# Editing a minibinder against an Actinomycetes GNAT family N-acetyltransferase

The target is a GNAT family N-acetyltransferase from Actinomycetes, or possibly one domain of it.

Target sequence: MKITVRAAVEADLVGLLALYGELNPEDAPLPRASAEAVWAAISGQQGRTVLVAEADGIVAGTADCVLMPNLTRGGRAILFVENVVVAGCFQRRGVGRQLMEAAVRLGESAGCYKVQLLAADDEYVHSFYRACGFEALAQGFRRYVE

Starting binder sequence: MSLEEELWEGLSEEERRAYREALRWFKENKPDVYEIYLDQLEVYREKARRGEKLEVLVRAFKRFMELLKSVYEEARA

The predicted pose of the binder on its target:
């Protein structure tokens, strides 16, 4: 089975919603009209790229990339990656690695000096990102808001 | 009753009809995609063994079957 990584288009919404349901299984389903409105906002956002990994028309995984222009480090940008998920039926097939390689290439082509993300506090997840060339160099802090 | 049967029972009759049409077509025309459906059932079986609630699995199953239905509709065009 051949896996292709590309930028998502609106037609990928059904597959993206299925993947996000695996990422956050306790979330209420997002109604289709709401998803379309959010997608329109994403599509209008400069520097935003939702990557999808596809096999035979099936969206097998995704990684959500945000380019942040930056005034430090000689004006080189930062690529942030969020919402990384691979469908359970596609795990152990290299999908996650291919997504992260594509995210790194996206950052390189955009002139970024780093690609960064926050990983769940879980040894399997940490081992995965280390195998993708990431290092755990800073502590993440999060404050949930209303 | 098997988990597969429970998942299908959690859907409406209209949903079952549409999803079965797509699966029949994949089984005949795109067996690699049909294998993905079978693999996804095994993912649900593992989650059920770990205590995941049936309602959560039915929601996930419906989302997954909507994806397969959309793939089927594009392939038929």
């Amino acid at each position: 089975m051949k896996i292709t990584v590309r930028a998502a288009v609106e037609a990928d919404l059904v597959g993206l919603l299925a993947l996000y349901g695996e990422l956050n299984p306790e979330d209420a389903p997002l109604p289709r009209a709401s998803a379309e409105a959010v997608w329109a906002a994403i599509s209008g956002q400069q520097g935003r790229t939702v990557l999808v990994a596809e096999a035979d028309g099936i969206v097998a995984g995704t990684a959500d990339c945000v380019l942040m222009p930056n005034l430090t480090r000689g004006g080189r940008a930062i690529l942030f990656v969020e919402n990384v998920v691979v469908a359970g039926c596609f795990q152990r097939r290299g999908v996650g690695r291919q997504l992260m390689e594509a995210a790194v290439r996206l950052g390189e082509s955009a002139g970024c000096y780093k690609v960064q993300l926050l990983a769940a506090d879980d040894e399997y997840v940490h081992s995965f990102y280390r195998a993708c060339g990431f290092e755990a160099l800073a502590q993440g802090f999060r404050r949930y808001v209303e | 009753m098997s988990l597969e049967e429970e998942l299908w029972e959690g859907l409406s009759e209209e949903e079952r009809r549409a999803y079965r049409e797509a699966l029949r077509w994949f089984k005949e025309n795109k067996p690699d995609v049909y294998e993905i459906y079978l693999d996804q059932l095994e993912v649900y079986r593992e989650k059920a063994r770990r205590g995941e609630k049936l309602e959560v699995l039915v929601r996930a199953f419906k989302r997954f079957m909507e994806l397969l239905k959309s793939v089927y509709e594009e392939a038929r065009a």

Every structure and binding outcome described here is computed rather than measured.

## Step 1: Arg59Tyr/Glu66Thr

Both edits fall in the binder's fourth helix, where Arg59 rests against target Pro29 and Glu66 grazes target Val14. Compared with the starting design, the Arg59Tyr/Glu66Thr variant is predicted to bind worse. It cannot be placed reliably on the target, and neither edit can be blamed alone. The starting design remains the current lead.

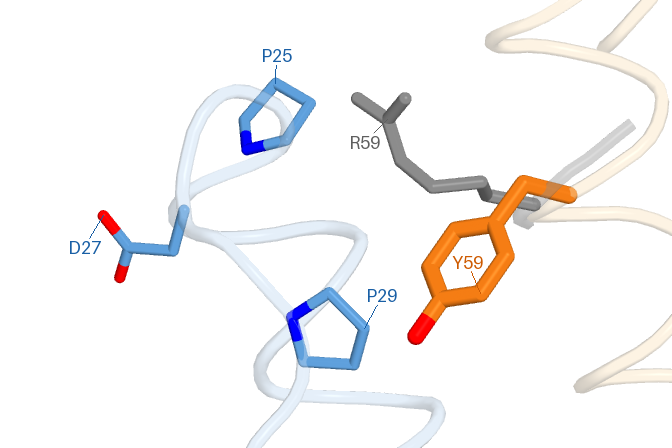
Arg59Tyr beside target Pro25, Asp27 and Pro29, with the old side chain gray, the new one orange and target residues blue. Throughout, dashed lines are the polar contacts of just the one model drawn; some don't hold up in repeat predictions, and the text doesn't count them.

## Step 2: Gln40Tyr

Gln40, in the binder's third helix, lies against the target loop residue Cys89 and hydrogen-bonds to its backbone. With Gln40Tyr, the predicted outcome is a decline in binding. The variant's position on the target is uncertain, but a broad, rigid ring may fit poorly where a slender side chain lay. The edit is dropped.

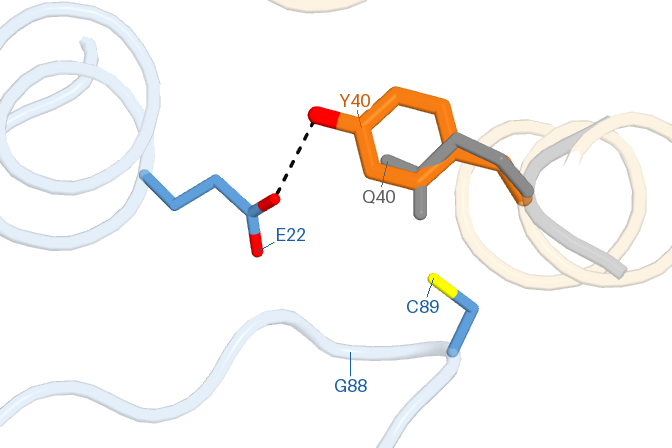
Gln40Tyr near target Glu22, Gly88 and Cys89.

## Step 3: Gln40His

The same binder glutamine, the partner of target Cys89, becomes histidine. Placed in the current lead, Gln40His shifts predicted binding unfavorably. No dependable arrangement of the complex emerges. Histidine can form hydrogen bonds, so that ability alone seems insufficient here, and glutamine stays.

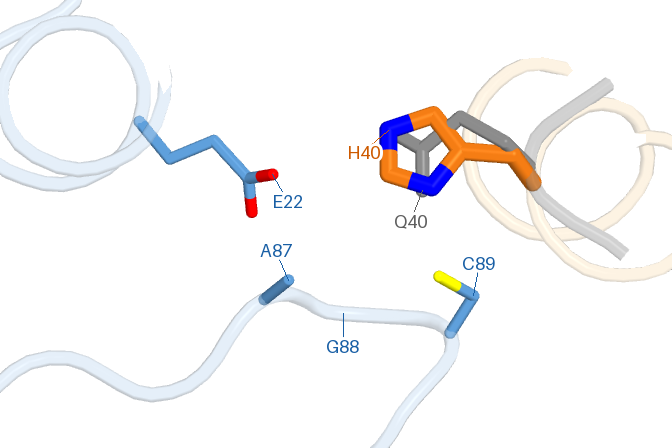
Gln40His near target Glu22, Ala87, Gly88 and Cys89.

## Step 4: Gln40Phe

Phenylalanine now replaces the binder's amide beside target Cys89. Following Gln40Phe, the modelled complex shows impaired binding, and the edit is discarded. Its geometry is again unresolved. Polar and nonpolar rings have both fared poorly, which suggests a problem of shape.

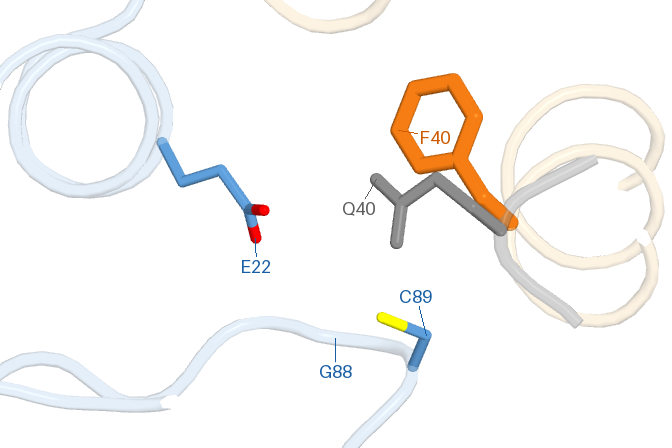
Gln40Phe, laid onto the earlier design's pose, near target Glu22, Gly88 and Cys89.

## Step 5: Asp39Leu

Binder Asp39, in the third helix, touches target Cys89 and forms a salt bridge with target Arg93. The expected consequence of Asp39Leu is roughly preserved binding. Leucine cannot form that salt bridge, so the charge pair may contribute little, although the variant's uncertain placement makes this tentative. The current lead keeps aspartate.

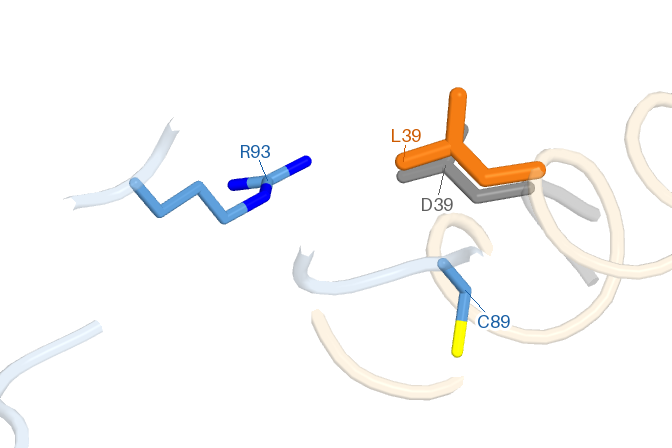
Asp39Leu beside target Cys89 and Arg93.

## Step 6: Arg63Lys

Arg63, in the binder's fourth helix, lies across Ala18 and Gly21 of a target helix. Set against the current lead, the Arg63Lys variant is predicted to bind less well and is rejected. No trustworthy model of the complex shows why, but retaining the positive charge is evidently not enough.

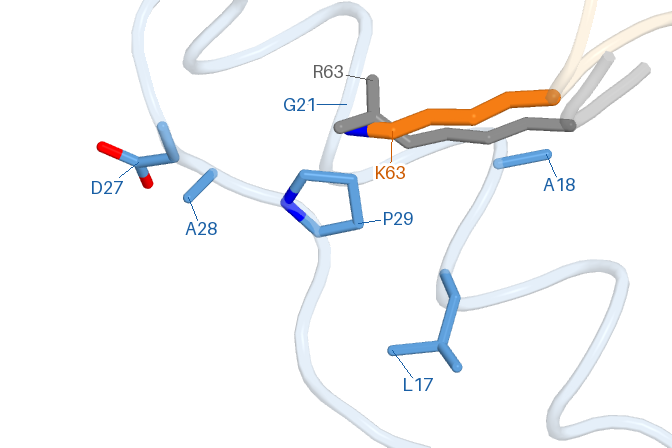
Arg63Lys near target Ala18, Gly21, Asp27 and Pro29.

## Step 7: Ile36Glu/Glu66Leu

Ile36, in the binder's third helix, nestles among target Met1, Ile58, Cys89 and Phe90, whereas binder Glu66 only brushes target Val14. The computed outcome of Ile36Glu/Glu66Leu is a decline in binding. The variant finds no well-defined position. Burying a carboxylate among nonpolar residues is a plausible cost, though the edits are not tested separately. Neither is kept.

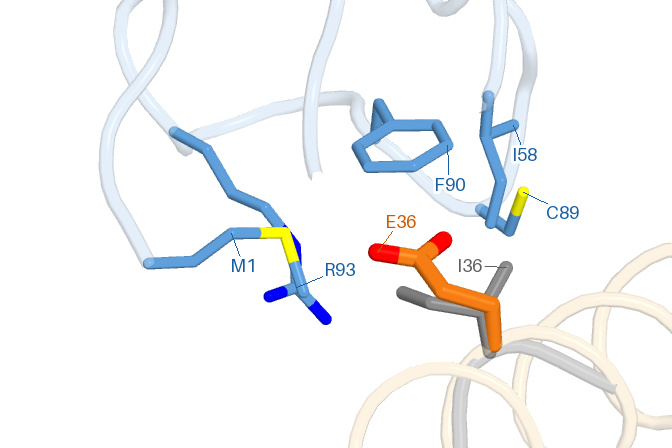
Ile36Glu, laid onto the earlier design's pose, among target Met1, Ile58, Cys89, Phe90 and Arg93.

## Step 8: Ser70Ala

Ser70, in the binder's fourth helix, makes glancing contact with target Val14. Introducing Ser70Ala leaves predicted binding about where it was. The alanine has no consistent target partner, and the lost hydroxyl probably did little at this edge of the interface. Serine is retained.

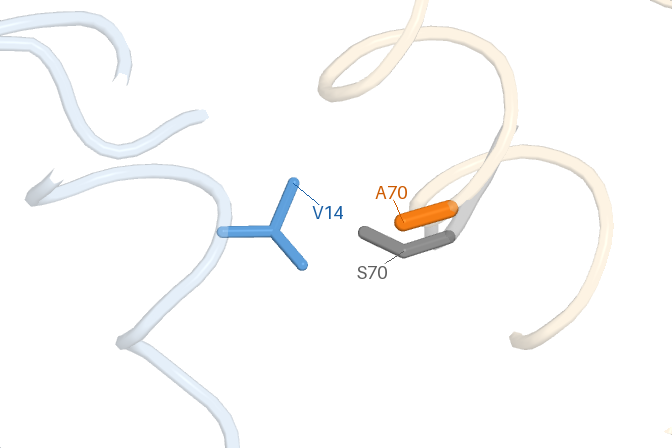
Ser70Ala near target Val14.

## Step 9: Val43Asp

Val43, in the binder's third helix, sits against target Gly88. Following Val43Asp, the modelled complex shows essentially unchanged binding. The aspartate still touches Gly88 but brings its negative charge near target Glu22. Binder Lys47 gains a salt bridge with Glu22, while binder Gln40 loses its hydrogen bond to target Cys89. These effects may cancel, and the edit is not adopted.

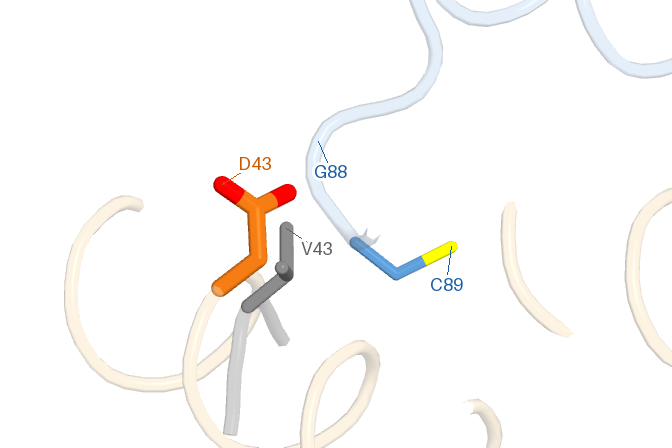
Val43Asp beside target Gly88 and Cys89.

## Step 10: Leu68Val

Leu68, in the binder's fourth helix, meets Ile58 on a target strand. The predicted consequence of Leu68Val is weakened binding. The complex is not reliably modelled, but valine is shorter and less suited to a helix, and may fail to reproduce leucine's fit. Leucine stays.

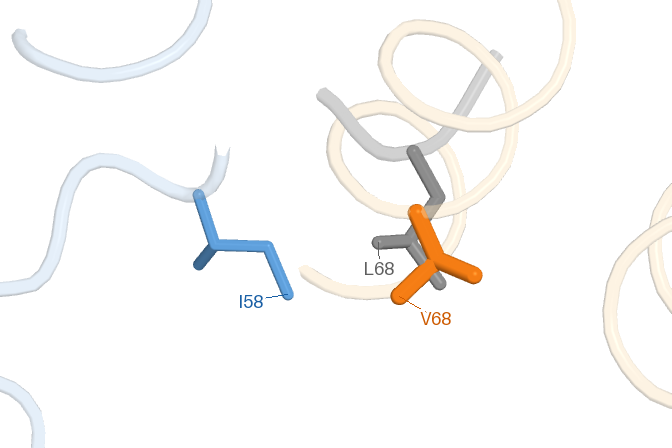
Leu68Val near target Ile58.

## Step 11: Gln40Lys

This step returns to binder Gln40 and its contact with target Cys89. Measured against the current lead in prediction, the Gln40Lys variant binds worse and is set aside. Its placement is unclear. Lysine is flexible, so ring shape cannot be the only difficulty here; a charge may also be unwelcome against this loop.

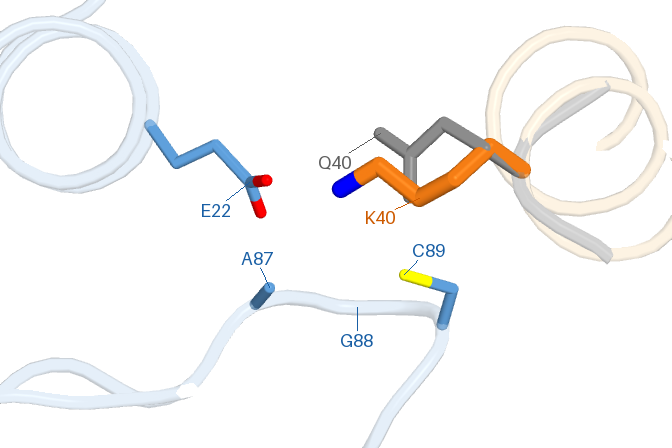
Gln40Lys, laid onto the earlier design's pose, near target Glu22, Ala87, Gly88 and Cys89.

## Step 12: Val33Met

Val33, in the binder's third helix, also leans on target Ile58. With Val33Met, the expected outcome is a decline in binding. No convincing complex is obtained, though the longer side chain may crowd a spot that suits compact valine. The current lead is unchanged.

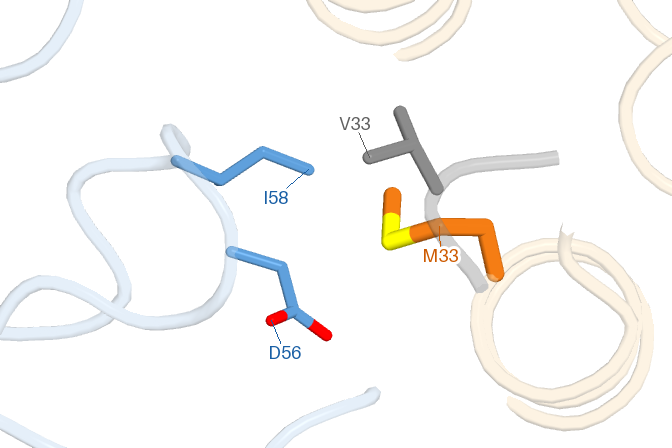
Val33Met near target Asp56 and Ile58.

## Step 13: Leu67His

Leu67, in the binder's fourth helix, rests on Gly15 of the target helix. Placed in the current lead, Leu67His shifts predicted binding favorably, and by a large margin.

Histidine keeps the Gly15 contact, reaches target Ile58 and Val59, and hydrogen-bonds to the Val59 backbone. Elsewhere, binder Asp32 now meets target Met1, and binder Ser70 settles against target Val14. The imidazole probably succeeds by combining a flat packing surface with a polar nitrogen that satisfies the strand's backbone, which leucine cannot do. This variant becomes the current lead.

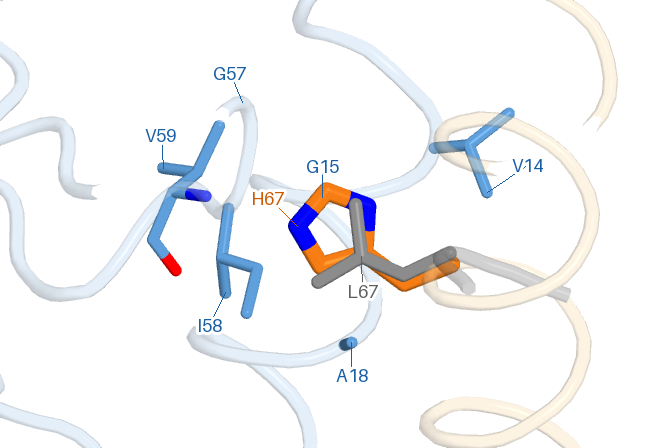
Leu67His among target Val14, Gly15, Ala18, Ile58 and Val59.

## Step 14: Arg63Leu

In the current lead, binder Arg63 covers target Ala18 and Gly21 and also hydrogen-bonds to the backbone of target Asp27. Following Arg63Leu, the modelled complex shows improved binding.

Leucine touches only Ala18, while binder Arg59 gains a hydrogen bond to the backbone of target Pro25. Given lysine's poor showing in the earlier background, a compact nonpolar group may suit Ala18 better than a long, charged one. The edit is carried forward.

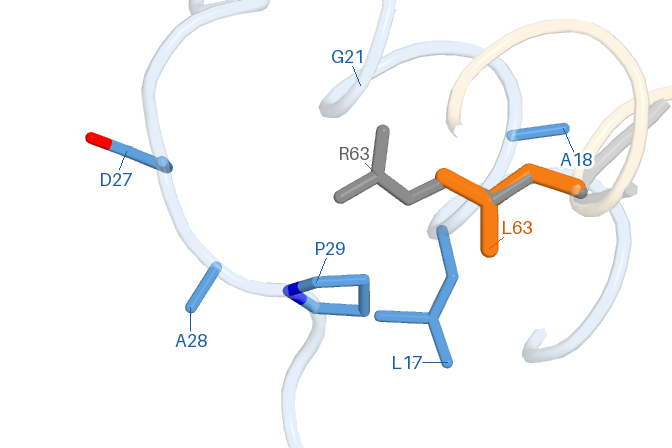
Arg63Leu near target Ala18, Gly21, Asp27 and Pro29.

## Step 15: Asp32Asn

Asp32, in the binder's third helix, touches target Met1 and lies near the like charge of target Asp56. The computed consequence of Asp32Asn is preserved binding. Asparagine removes the repulsion but loses the Met1 contact and only skims Asp56. Either the effects offset each other or both are minor. Aspartate remains.

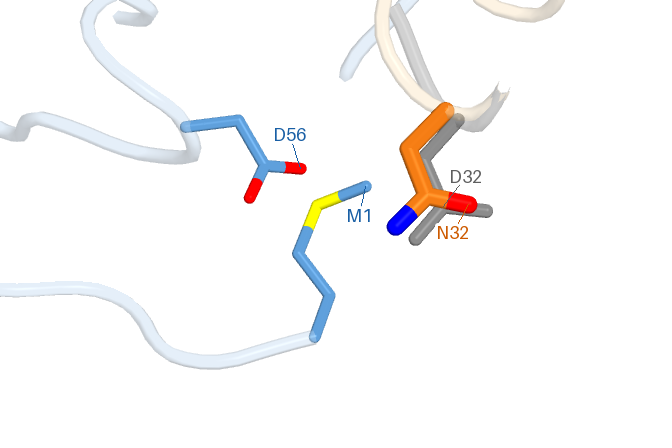
Asp32Asn near target Met1 and Asp56.

## Step 16: Gln40Met/Glu52Met

Binder Gln40 still lies against target Cys89 and bonds to its backbone. Glu52, in a binder loop, sits close to the similarly charged target Glu26. Compared with the current lead, the Gln40Met/Glu52Met variant is predicted to bind better.

Met40 keeps the Cys89 contact without the hydrogen bond, Met52 lies on target Pro25, and binder Phe64 now reaches Cys89 too. Methionine is uncharged and flexible like glutamine, which may explain why it is accommodated at position 40 where rings and lysine were not. At position 52, nonpolar contact replaces a likely repulsion. The gain cannot be assigned to either edit alone, and both enter the current lead.

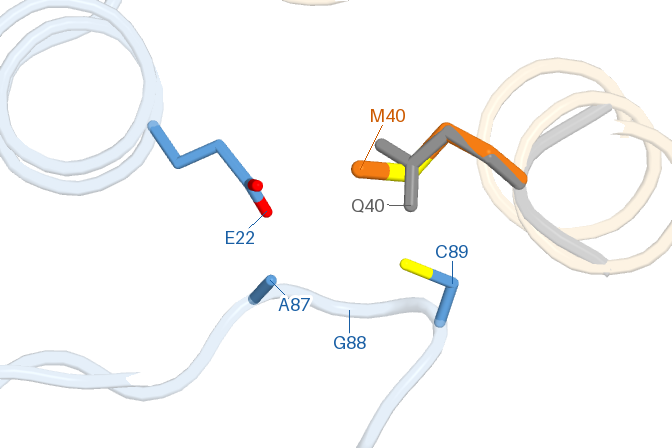
Gln40Met near target Glu22, Ala87, Gly88 and Cys89.

## Step 17: His67Phe

Binder His67 contacts target Gly15, Ile58 and Val59 and hydrogen-bonds to the Val59 backbone. With His67Phe, the predicted outcome is a steep decline in binding.

Phenylalanine touches the same residues and adds target Val14, but cannot make the hydrogen bond. Binder Met40 gains contact with target Glu22, while binder Ile36 loses target Met1 and Cys89, and binder Phe64 also loses Cys89. Since both leucine and phenylalanine fall well short of histidine, the backbone bond probably matters more than nonpolar bulk. Histidine is kept.

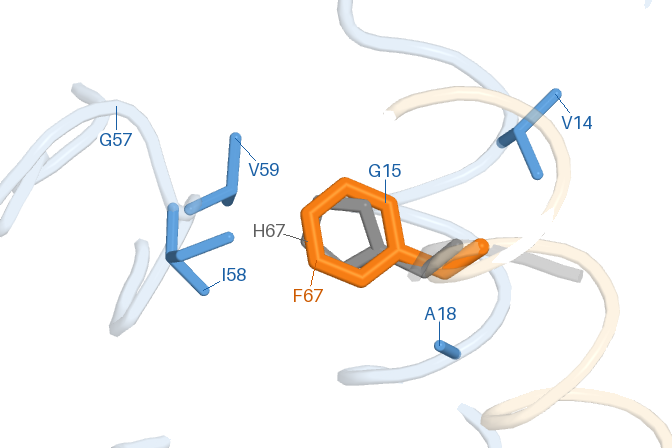
His67Phe among target Val14, Gly15, Ala18, Ile58 and Val59.

## Step 18: Asp32Met/Ile36Val

Binder Asp32 touches target Met1 near target Asp56, and binder Ile36 sits among target Met1, Ile58, Cys89 and Phe90. Together, Asp32Met/Ile36Val leave predicted binding about where it was. Met32 retains the Met1 contact without the charge, and Val36 keeps all of isoleucine's partners, although binder Phe64 parts from Cys89. Preserved nonpolar packing may explain the tolerance, but opposing effects could be hidden. Neither edit is adopted.

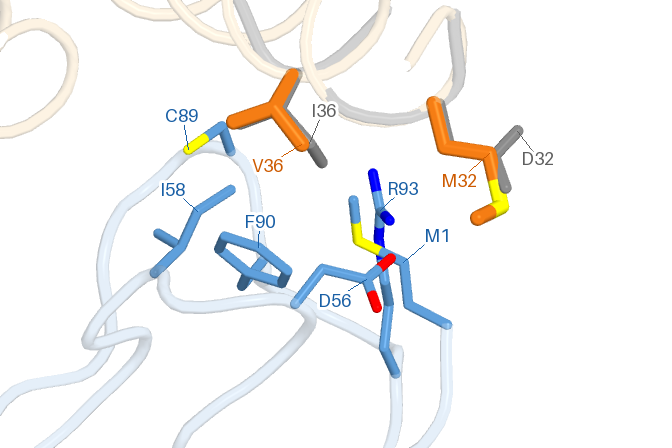
Asp32Met/Ile36Val near target Met1, Asp56, Ile58, Cys89 and Phe90.

## Step 19: Leu68Met

Binder Leu68 still presses against target Ile58. The expected consequence of Leu68Met is greatly weakened binding. Methionine scarcely reaches Ile58, binder Ile36 loses that residue, and binder Phe64 loses target Cys89. With valine also unfavorable, leucine's particular shape seems to support the surrounding packing. The edit is rejected.

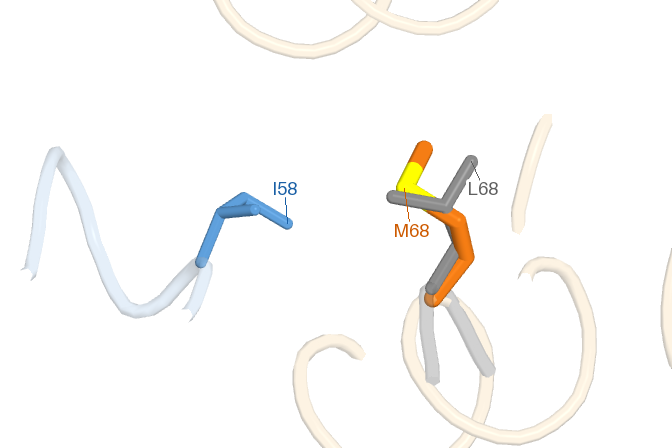
Leu68Met near target Ile58.

## The final design

The best design carries Gln40Met/Glu52Met/Arg63Leu/Leu67His. It is predicted to bind far better than the starting binder, and its interface is modelled with confidence.

Final binder sequence: MSLEEELWEGLSEEERRAYREALRWFKENKPDVYEIYLDMLEVYREKARRGMKLEVLVRAFKLFMEHLKSVYEEARA

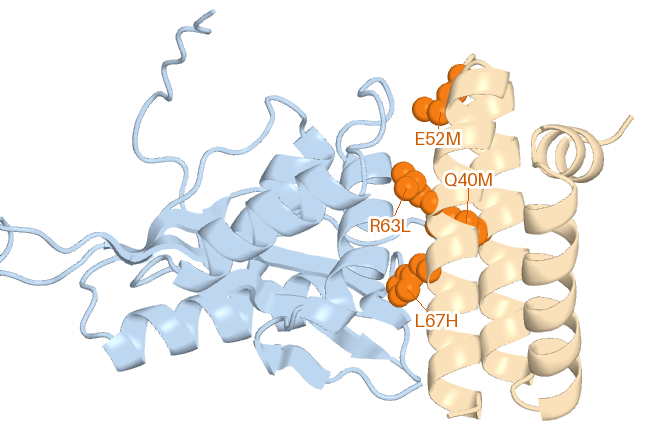
The final complex, with the target pale blue, the binder pale orange and side chains that differ from the start shown as orange spheres.

## What this target asks of a binder

The predictions favor a largely nonpolar interface on the binder's third and fourth helices, anchored by histidine at position 67, which bonds to the backbone of target Val59. Leucine and phenylalanine are much poorer there.

Around target Ile58, the models favor a close fit from binder Val33, Ile36 and Leu68. Methionine at 33 and valine or methionine at 68 are best avoided. In paired edits, position 36 tolerates valine, whereas the variant with glutamate loses ground.

Binder position 63 favors leucine against target Ala18, rather than arginine or lysine. Position 40 appears to need an uncharged, flexible side chain against target Cys89, with rings and lysine disfavored. Methionine there is favored jointly with binder Met52, which lies on target Pro25 and removes an acid from beside target Glu26. Binder Arg59, which contacts target Pro25 and Pro29, is reasonable to retain, though it was never edited alone.

The edits tried at binder positions 32, 39, 43 and 70 make little predicted difference. Across these models, side-chain shape and a well-placed backbone hydrogen bond appear to count for more than salt bridges.